# Shaping an antibody against a RelE/StbE toxin

A lone tryptophan sits on a strand at the edge of our site, beside a helical surface where leucine, alanine and valine mix with acids and arginines. The surface belongs to an addiction module toxin of the RelE/StbE family, from Pseudomonadota, and our binder was an antibody Fv. Nobody measured binding here: every structure and effect came from a prediction model.

The target sequence: MKRLQWDDRALADLEDIATYLAADSPNAARRVVGDIRAVALLLETSPLFGRKTSKPLVRKLVLFRRPYILTYAVEGDEVRILSVIHQRRNRH

The starting antibody: VH: EVQLVESGGGLVKPGGSLKLSCAASGFDIELSYLSWVRQSPEKRLEWVATIIVFLELIYYPDSVKGRFTISRDNAKNTLYLQMSSLRSDDTAIYYCTRFIFSRGYHVYWGQGTILTVSS VL: DIVVTQSPKFMSTSAGDRVSITCKARQDVSDYFNWYQQKPGQSPKLLIYRASNRFTGVPDRFTGSGSGTDFTLTISSVQSEDVADYFCQQYYNHKLTFGAGTKLELK

Here is the predicted structure of the unmutated complex.
Amino acid sequence: MKRLQWDDRALADLEDIATYLAADSPNAARRVVGDIRAVALLLETSPLFGRKTSKPLVRKLVLFRRPYILTYAVEGDEVRILSVIHQRRNRH
Amino acid sequence: EVQLVESGGGLVKPGGSLKLSCAASGFDIELSYLSWVRQSPEKRLEWVATIIVFLELIYYPDSVKGRFTISRDNAKNTLYLQMSSLRSDDTAIYYCTRFIFSRGYHVYWGQGTILTVSS
Amino acid sequence: DIVVTQSPKFMSTSAGDRVSITCKARQDVSDYFNWYQQKPGQSPKLLIYRASNRFTGVPDRFTGSGSGTDFTLTISSVQSEDVADYFCQQYYNHKLTFGAGTKLELK
């Protein structure tokens, strides 16, 4: 079982997502960030769910019901969430 | 309008306990990163606790770890700081702040509530 | 905890002077660094975030600079309303530490 960690970038991404959604619906924001958290917690027991990337130890997981991509690293006993990006948002 | 209002400060003897409250309005604490920051009589600022509510992540500096507990009541939109084993060097003004993590700053501060620990 | 050393502790200057306040972090904190102003009887107010970005409503005479370990707040022409305490702060890796503060006074 891996320990879940969040990089500063991923925490900032989550805050941005929550702020954006809460402008229209606080309840929708809660559900979306809750779903993202739940998927991240699943990686503690299933760290290989995401697809491999070109970077060693780094994987991506697309949340099917939500248009978000989790990028994470598996190293030793840790799963570290590196970023949370909306699929249709440009990475600027 | 974003507001943070601290309350619950007072005079306590060394070894005593006290619980501070911070009532928030104009935003949802459940979706926010919130902190307690204190200021000593010598004007020194010290971070005391942070909560990232929807991730259930809590951080403390070593100076208060094991003595202070940050908590919240989402339905009341209120943040708490439970303090125990108080010492004279815990005497300070305690501020509740909203931290904007994506920007990296404490942009909303309350007026503070005063804790005095004195024999 | 990342120790941050702020200097000077006290500064007495004349209106119109250029002054600088420095902070040194014991570790590289990138640009995760802020500056606050605090006037008597008030809570701290944000001046500079991310090392060099002026917060909304902050006069152009306030300039933040630096990255890594060395950070500077410069006031290019001190005004009477700038009499205050100034604090720097790092926030690297979810832990926050503040400099001890600088009291700015006019002669």

Numbering runs sequentially along each chain, without an antibody numbering scheme. I will tag binder residues as heavy-chain or light-chain, so untagged residues are the target's.

## 1. Heavy-chain L55Q and light-chain H94F

Heavy-chain Leu55, in CDR-H2, lay against Trp6, Leu14 and Arg37. Light-chain His94, in CDR-L3, hydrogen-bonded to Asp8 and touched Leu11.

This mutant's affinity was estimated to be far lower than the starting design's, and we dropped it. The model could not place it reliably. Polar glutamine may suit that greasy patch poorly, and phenylalanine cannot make histidine's hydrogen bond, but either edit could have been responsible.

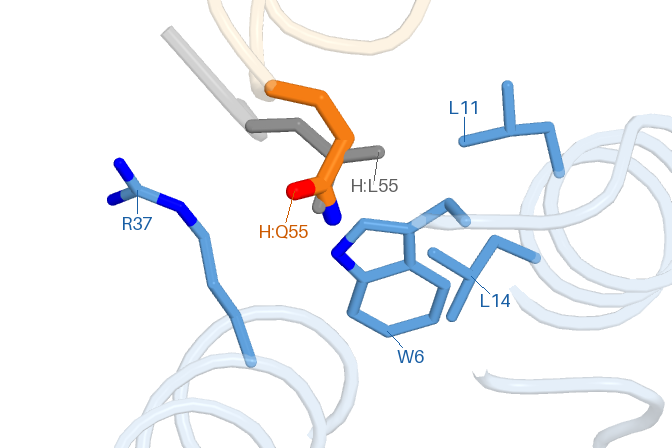
Heavy-chain L55Q beside Trp6, Leu11, Leu14 and Arg37, with the old side chain gray, the new one orange and target residues blue. Dashes in these pictures mark polar contacts in a single prediction; the text counts only contacts that most of the models share.

## 2. Light-chain H94E

Next, light-chain His94, the neighbor of Asp8 and Leu11, became glutamate with nothing else changed.

Per the model, binding moved sharply downward, so the starting design stayed. Again no trustworthy pose emerged. An acid this close to Asp8 would plausibly be repelled.

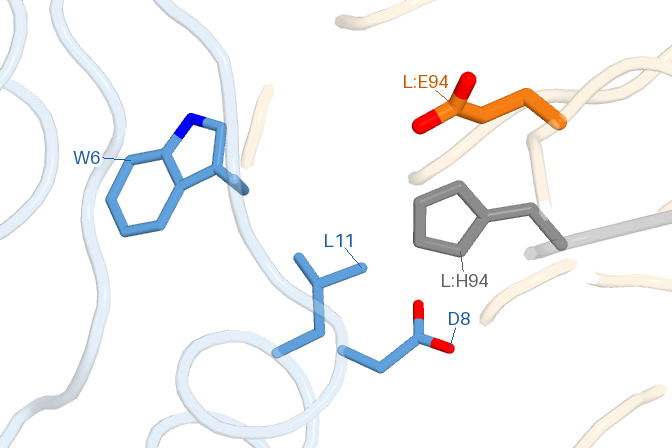
Light-chain H94E with Trp6, Asp8 and Leu11.

## 3. Heavy-chain E30D/Y33R

Both positions lie in CDR-H1. Heavy-chain Glu30 leaned on Arg30 and formed a salt bridge with it, while heavy-chain Tyr33 touched Leu11 and hydrogen-bonded to its backbone.

Our model estimated that E30D/Y33R boosted binding, and we carried both edits forward. The shorter acid kept the salt bridge, and the new arginine only grazed Asp8 and Leu11. Heavy-chain Leu55 took over from heavy-chain Ile52 against Leu11. Positive charge near Asp8 may have helped, though neither edit was tested alone.

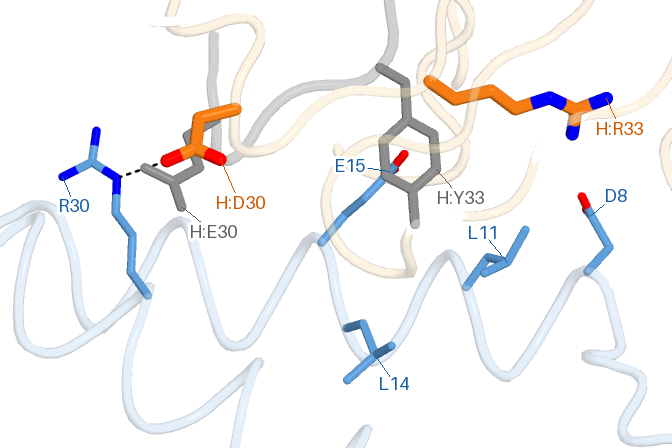
Heavy-chain E30D/Y33R with Asp8, Leu11, Leu14, Glu15 and Arg30.

## 4. Heavy-chain L55Y/I100R

Heavy-chain Leu55 now nestled among Trp6, Leu11, Leu14 and Arg37, with a backbone hydrogen bond to that arginine. Heavy-chain Ile100, in CDR-H3, just brushed Glu15.

Introducing L55Y/I100R greatly decreased predicted affinity, and we kept neither edit. With no dependable pose to inspect, I can only suggest that tyrosine was too bulky, or that arginine disturbed CDR-H3.

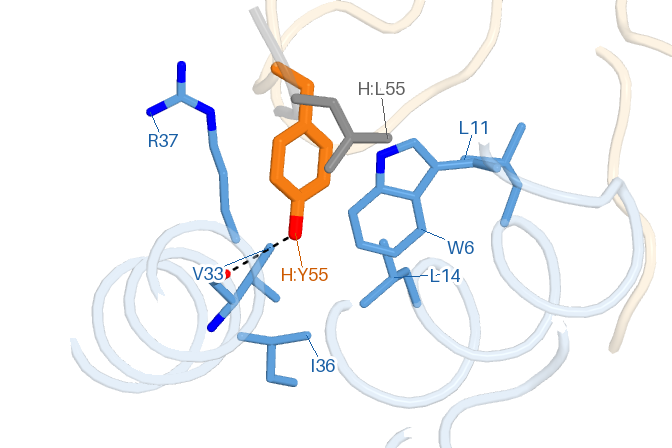
Heavy-chain L55Y amid Trp6, Leu11, Leu14, Val33, Ile36 and Arg37.

## 5. Heavy-chain L55V and light-chain Y32N

Here valine replaced heavy-chain Leu55 in that same niche. Light-chain Tyr32, in CDR-L1, had hydrogen-bonded to Asp7 and rested on Asp8.

Together the edits yielded a predicted binder about equivalent to the best design so far, which we retained. Valine still reached Trp6 and Leu11, but no longer Leu14 or Arg37, and asparagine only skimmed Asp8. Heavy-chain Ser102 settled against Asp16. A compact aliphatic side chain appeared sufficient at heavy-chain position 55.

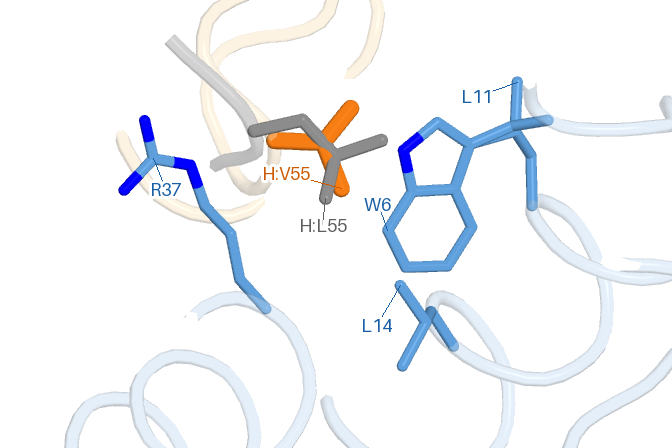
Heavy-chain L55V with Trp6, Leu11, Leu14 and Arg37.

## 6. Heavy-chain F101L and light-chain H94G

Heavy-chain Phe101, in CDR-H3, covered Asp8 and Ala12, and its backbone hydrogen-bonded to Glu15. Light-chain His94 by now bonded to the Trp6 backbone and touched Asp8 and Leu11.

By the model's reckoning, this mutant bound about as well as the best design so far, and it was not adopted. Leucine kept phenylalanine's contacts and added Leu11, while glycine hardly reached Asp8. The histidine seemed dispensable, so glutamate's earlier penalty probably came from what it introduced.

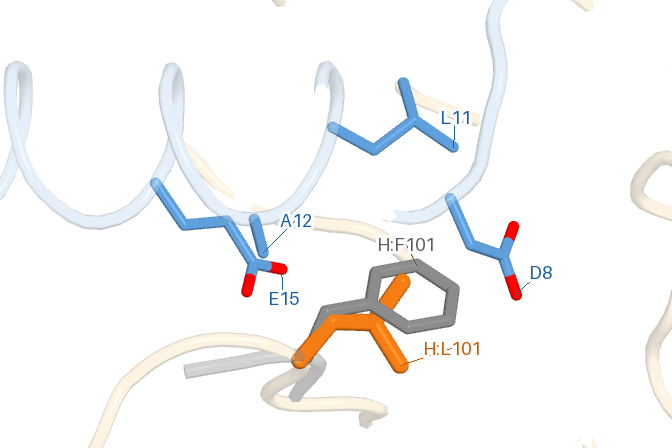
Heavy-chain F101L with Asp8, Leu11, Ala12 and Glu15.

## 7. Heavy-chain F54Y

Heavy-chain Phe54, in CDR-H2, laid its ring against Leu14 and Val33. This edit added a hydroxyl.

The mutant's affinity was estimated to be higher than that of the best design so far, and we kept F54Y. Tyrosine held the same partners. Elsewhere, heavy-chain Ser102 touched and hydrogen-bonded to Glu15, and heavy-chain Ile52 reclaimed Leu11 from heavy-chain Leu55. The hydroxyl had no evident partner, so the gain may reflect a subtle reseating of the loops.

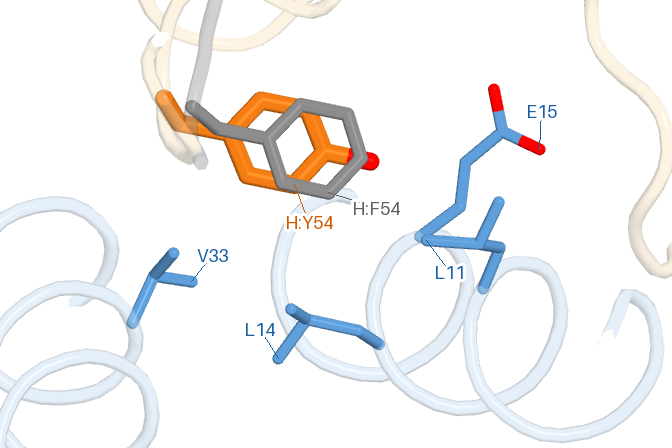
Heavy-chain F54Y with Leu11, Leu14, Glu15 and Val33.

## 8. Light-chain Y92K/H94G

In CDR-L3, light-chain Tyr92 had only glancing contact with Asp8. Light-chain His94 bonded to the Trp6 backbone and touched Leu11.

Per the model, binding moved upward, and both edits were carried forward. Lysine and glycine each merely brushed Asp8, so direct contacts did not explain the gain. Lysine may have offered longer-range attraction to that acid, but it was never tested separately.

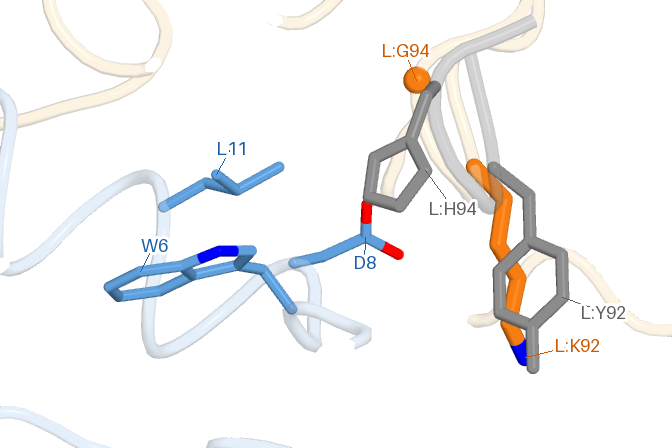
Light-chain Y92K/H94G with Trp6, Asp8 and Leu11.

## 9. Heavy-chain F99L

Heavy-chain Phe99, near the base of CDR-H3, scarcely touched Glu15.

Our model estimated that F99L diminished binding, so phenylalanine stayed. Leucine was just as peripheral, but heavy-chain Ser102 lost its packing against Ala12 and Glu15. The ring probably supported the loop from behind, which is how a residue can matter with almost no target contact.

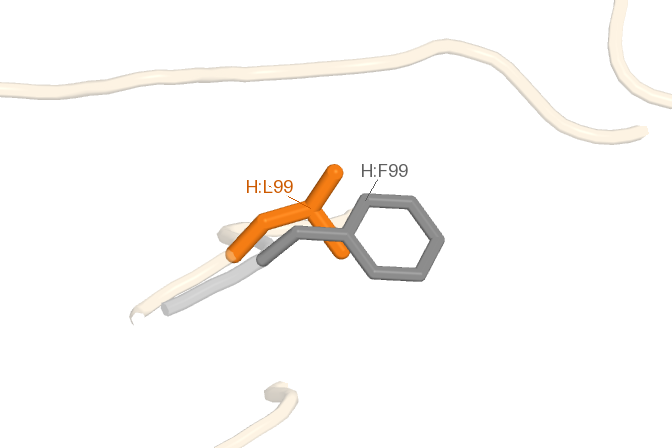
Heavy-chain F99L, with no target residue close enough to draw.

## 10. Heavy-chain D28I/F101L

Heavy-chain Asp28, in CDR-H1, formed a salt bridge with Arg30. Heavy-chain Phe101 now engaged the target through its backbone bond to Glu15.

Introducing D28I/F101L decreased predicted affinity, and we set the pair aside. Isoleucine met Pro26, which heavy-chain Leu31 released. The new leucine kept the backbone bond and touched Ala12. Losing the salt bridge was a likely cost, although both edits may have contributed.

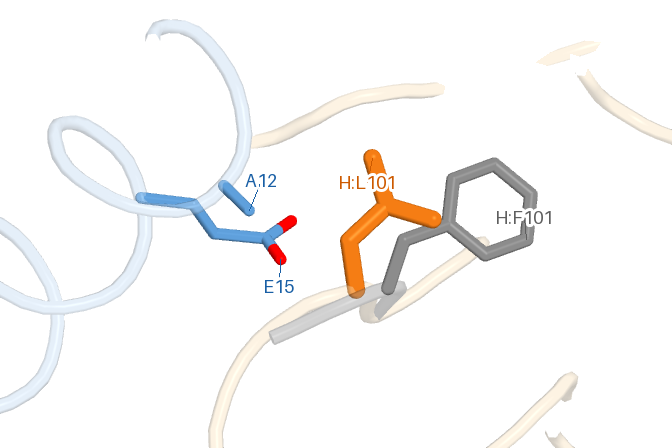
Heavy-chain F101L with Ala12 and Glu15.

## 11. Heavy-chain Y54T and light-chain N93G

Heavy-chain Tyr54 spanned Leu14 and Val33, while light-chain Asn93, in CDR-L3, hydrogen-bonded to Asp8 through its backbone.

These edits yielded a much looser binder in the prediction and were discarded. Glycine preserved the backbone bond, but threonine reached only Val33. Heavy-chain Leu31 also left Pro26, and heavy-chain Ser102 eased off Glu15. I suspect the missing ring, though glycine could also have loosened CDR-L3.

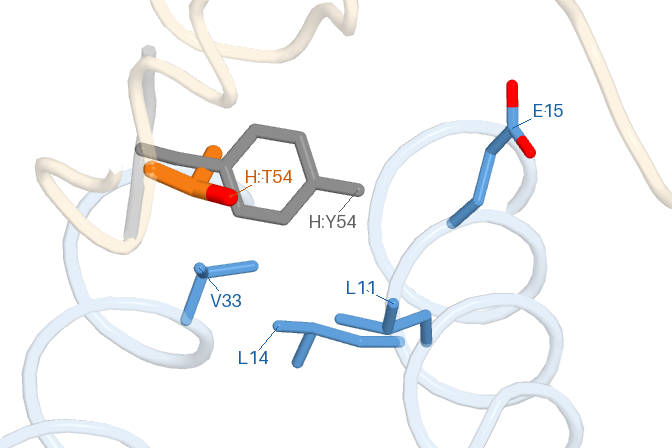
Heavy-chain Y54T with Leu11, Leu14, Glu15 and Val33.

## 12. Heavy-chain D30Q

Heavy-chain Asp30 lay against Arg30 and paired with its charge. Glutamine is polar but neutral.

By the model's reckoning, this mutant was a weaker binder than the best design so far, so aspartate stayed. Glutamine still touched Arg30, but the salt bridge vanished, as did the contact between heavy-chain Leu31 and Pro26. Since glutamate and aspartate had both made that bridge, charge looked like the useful property.

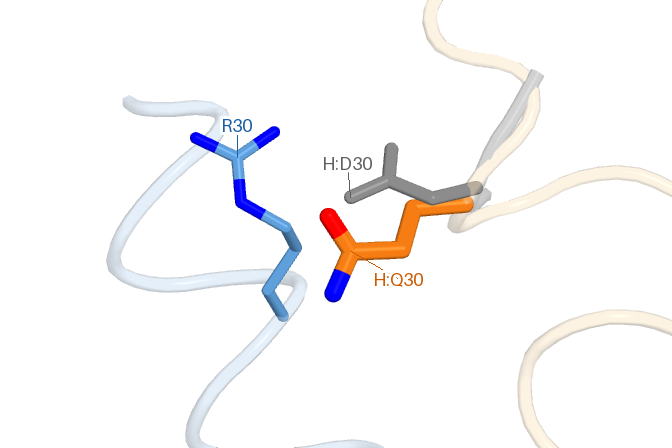
Heavy-chain D30Q beside Arg30.

## 13. Heavy-chain L31V/F101E

Heavy-chain Leu31, in CDR-H1, fitted against Pro26, Ala29 and Arg30. Heavy-chain Phe101 made its backbone bond to Glu15.

The mutant's affinity was estimated to be far below that of the best design so far, and we moved on without it. Valine touched only Ala18. Glutamate kept the backbone bond and met Ala12, but heavy-chain Ser102 slipped from Ala12 and Glu15. Shortening a hydrophobic anchor and putting an acid near Glu15 were both plausible costs.

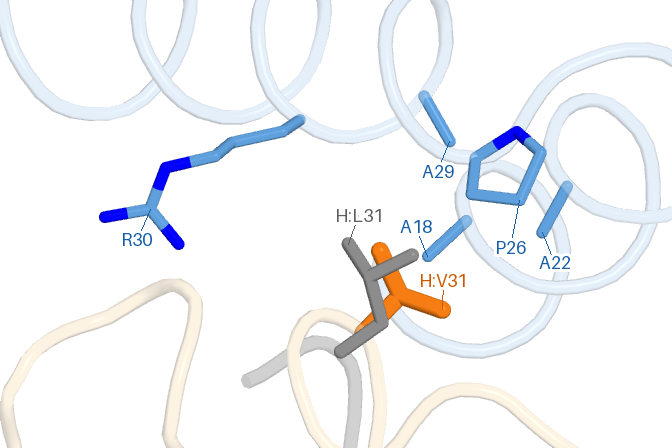
Heavy-chain L31V with Ala18, Ala22, Pro26, Ala29 and Arg30.

## 14. Heavy-chain D28G

This time heavy-chain Asp28, a salt-bridge partner of Arg30, was changed on its own.

Per the model, binding moved downward, and we retained aspartate. Glycine made no lasting contact, and heavy-chain Leu31 lost Pro26. Both glycine and isoleucine had removed the charge here, which suggested that the salt bridge helped hold CDR-H1 against the target.

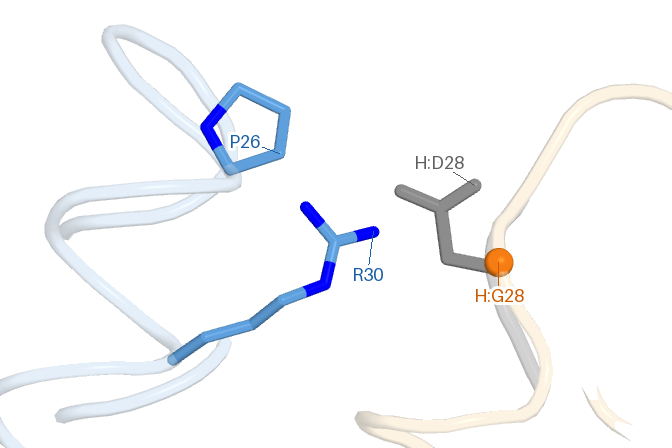
Heavy-chain D28G with Pro26 and Arg30.

## 15. Heavy-chain F101L and light-chain Y32E

Heavy-chain Phe101 held Glu15 through its backbone, and light-chain Tyr32 rested on Asp8.

Our model estimated that the pair diminished binding, so neither edit was kept. Leucine preserved the backbone bond. Glutamate still touched Asp8, bringing like charges together, and heavy-chain Leu31 lost Pro26 and Ala29. Repulsion was a tempting explanation, but this mutant could not separate it from the loss of the phenylalanine ring.

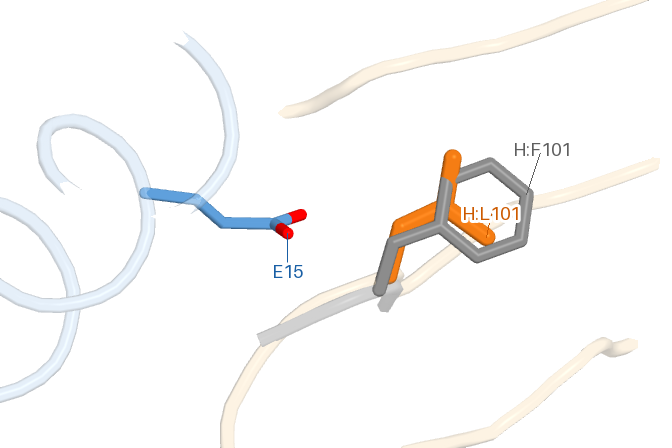
Heavy-chain F101L beside Glu15.

## 16. Light-chain Y32E/S52T

Light-chain Tyr32, against Asp8, again became glutamate. Light-chain Ser52, in CDR-L2, had no persistent target contact.

Introducing Y32E/S52T left predicted affinity about unchanged, and the best design so far stood. Glutamate again sat against Asp8, threonine stayed clear of the target, and heavy-chain Ile100 gained contact with Glu15. So this position apparently tolerated an acid. That shifted suspicion for the previous loss toward heavy-chain F101L or the combination.

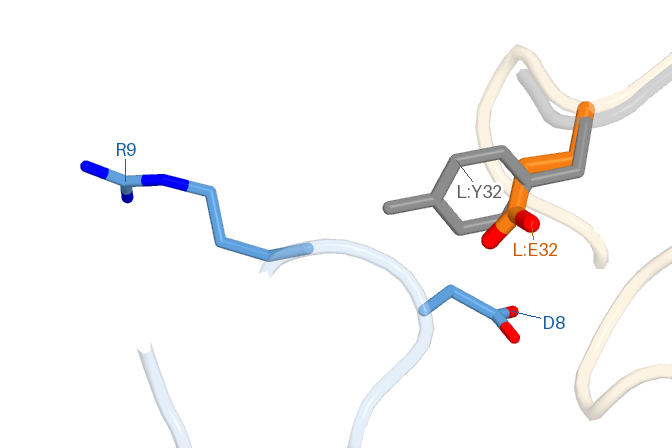
Light-chain Y32E with Asp8 and Arg9.

## 17. Heavy-chain D28I/G104R

Heavy-chain Asp28 paired with Arg30, while heavy-chain Gly104, in CDR-H3, had no regular contact with the target.

D28I/G104R yielded a far looser predicted binder and was not kept. Isoleucine again traded the salt bridge for Pro26, arginine found no partner, and heavy-chain Ser102 lost Ala12. The drop exceeded those of the other mutants at heavy-chain position 28, so replacing a flexible glycine may also have strained CDR-H3.

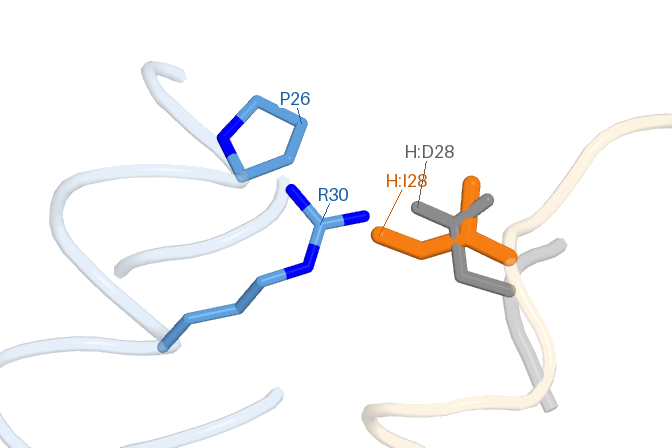
Heavy-chain D28I with Pro26 and Arg30.

## What the predictions favor

The best design overall was mutant 8, carrying heavy-chain E30D/Y33R/F54Y and light-chain Y92K/H94G. It was predicted to bind far better than the start, with a confidently modelled interface.

The final sequence: VH: EVQLVESGGGLVKPGGSLKLSCAASGFDIDLSRLSWVRQSPEKRLEWVATIIVYLELIYYPDSVKGRFTISRDNAKNTLYLQMSSLRSDDTAIYYCTRFIFSRGYHVYWGQGTILTVSS VL: DIVVTQSPKFMSTSAGDRVSITCKARQDVSDYFNWYQQKPGQSPKLLIYRASNRFTGVPDRFTGSGSGTDFTLTISSVQSEDVADYFCQQYKNGKLTFGAGTKLELK

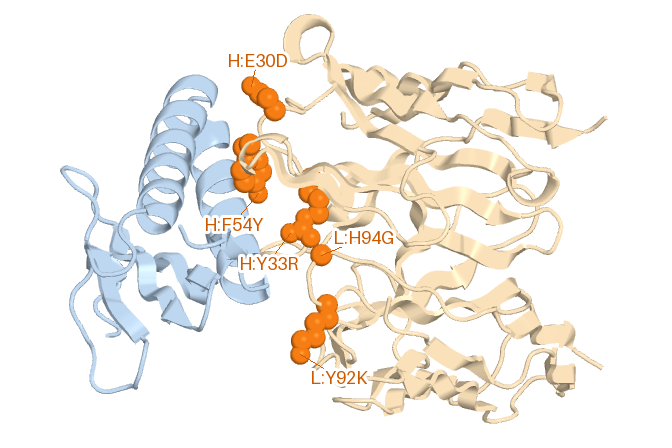
The whole final complex, with the target pale blue, the binder pale orange and side chains that differ from the start as orange spheres.

At Arg30, the predictions favored acids at heavy-chain positions 28 and 30, since neutralizing either was costly. Beside them, heavy-chain Leu31 covered Pro26 and Ala29.

The hydrophobic patch favored an aromatic ring at heavy-chain position 54, preferably tyrosine, over Leu14 and Val33. Next to Trp6, heavy-chain position 55 suited a compact aliphatic residue, leucine or valine. Heavy-chain Ile52 and Leu57 added contact with Leu11 and Trp6 respectively, and heavy-chain Glu56 paired with Arg37, though none of these was varied.

Glu15 and Asp16 were held by hydrogen bonds from heavy-chain residues 101 to 103, largely through the backbone. That loop fared best with heavy-chain Phe99, Phe101 and Gly104 left alone, though only the first was tested singly. Near Asp8, the predictions favored heavy-chain Arg33 and light-chain Lys92 and Gly94, each of which was adopted as part of a pair.

Above all, the model argued against an acid at light-chain position 94, against stripping the charges that face Arg30, and against trimming the ring that appeared to brace CDR-H3. More tentatively, it disfavored polar or bulky residues at heavy-chain position 55 and smaller ones at heavy-chain positions 31 and 54.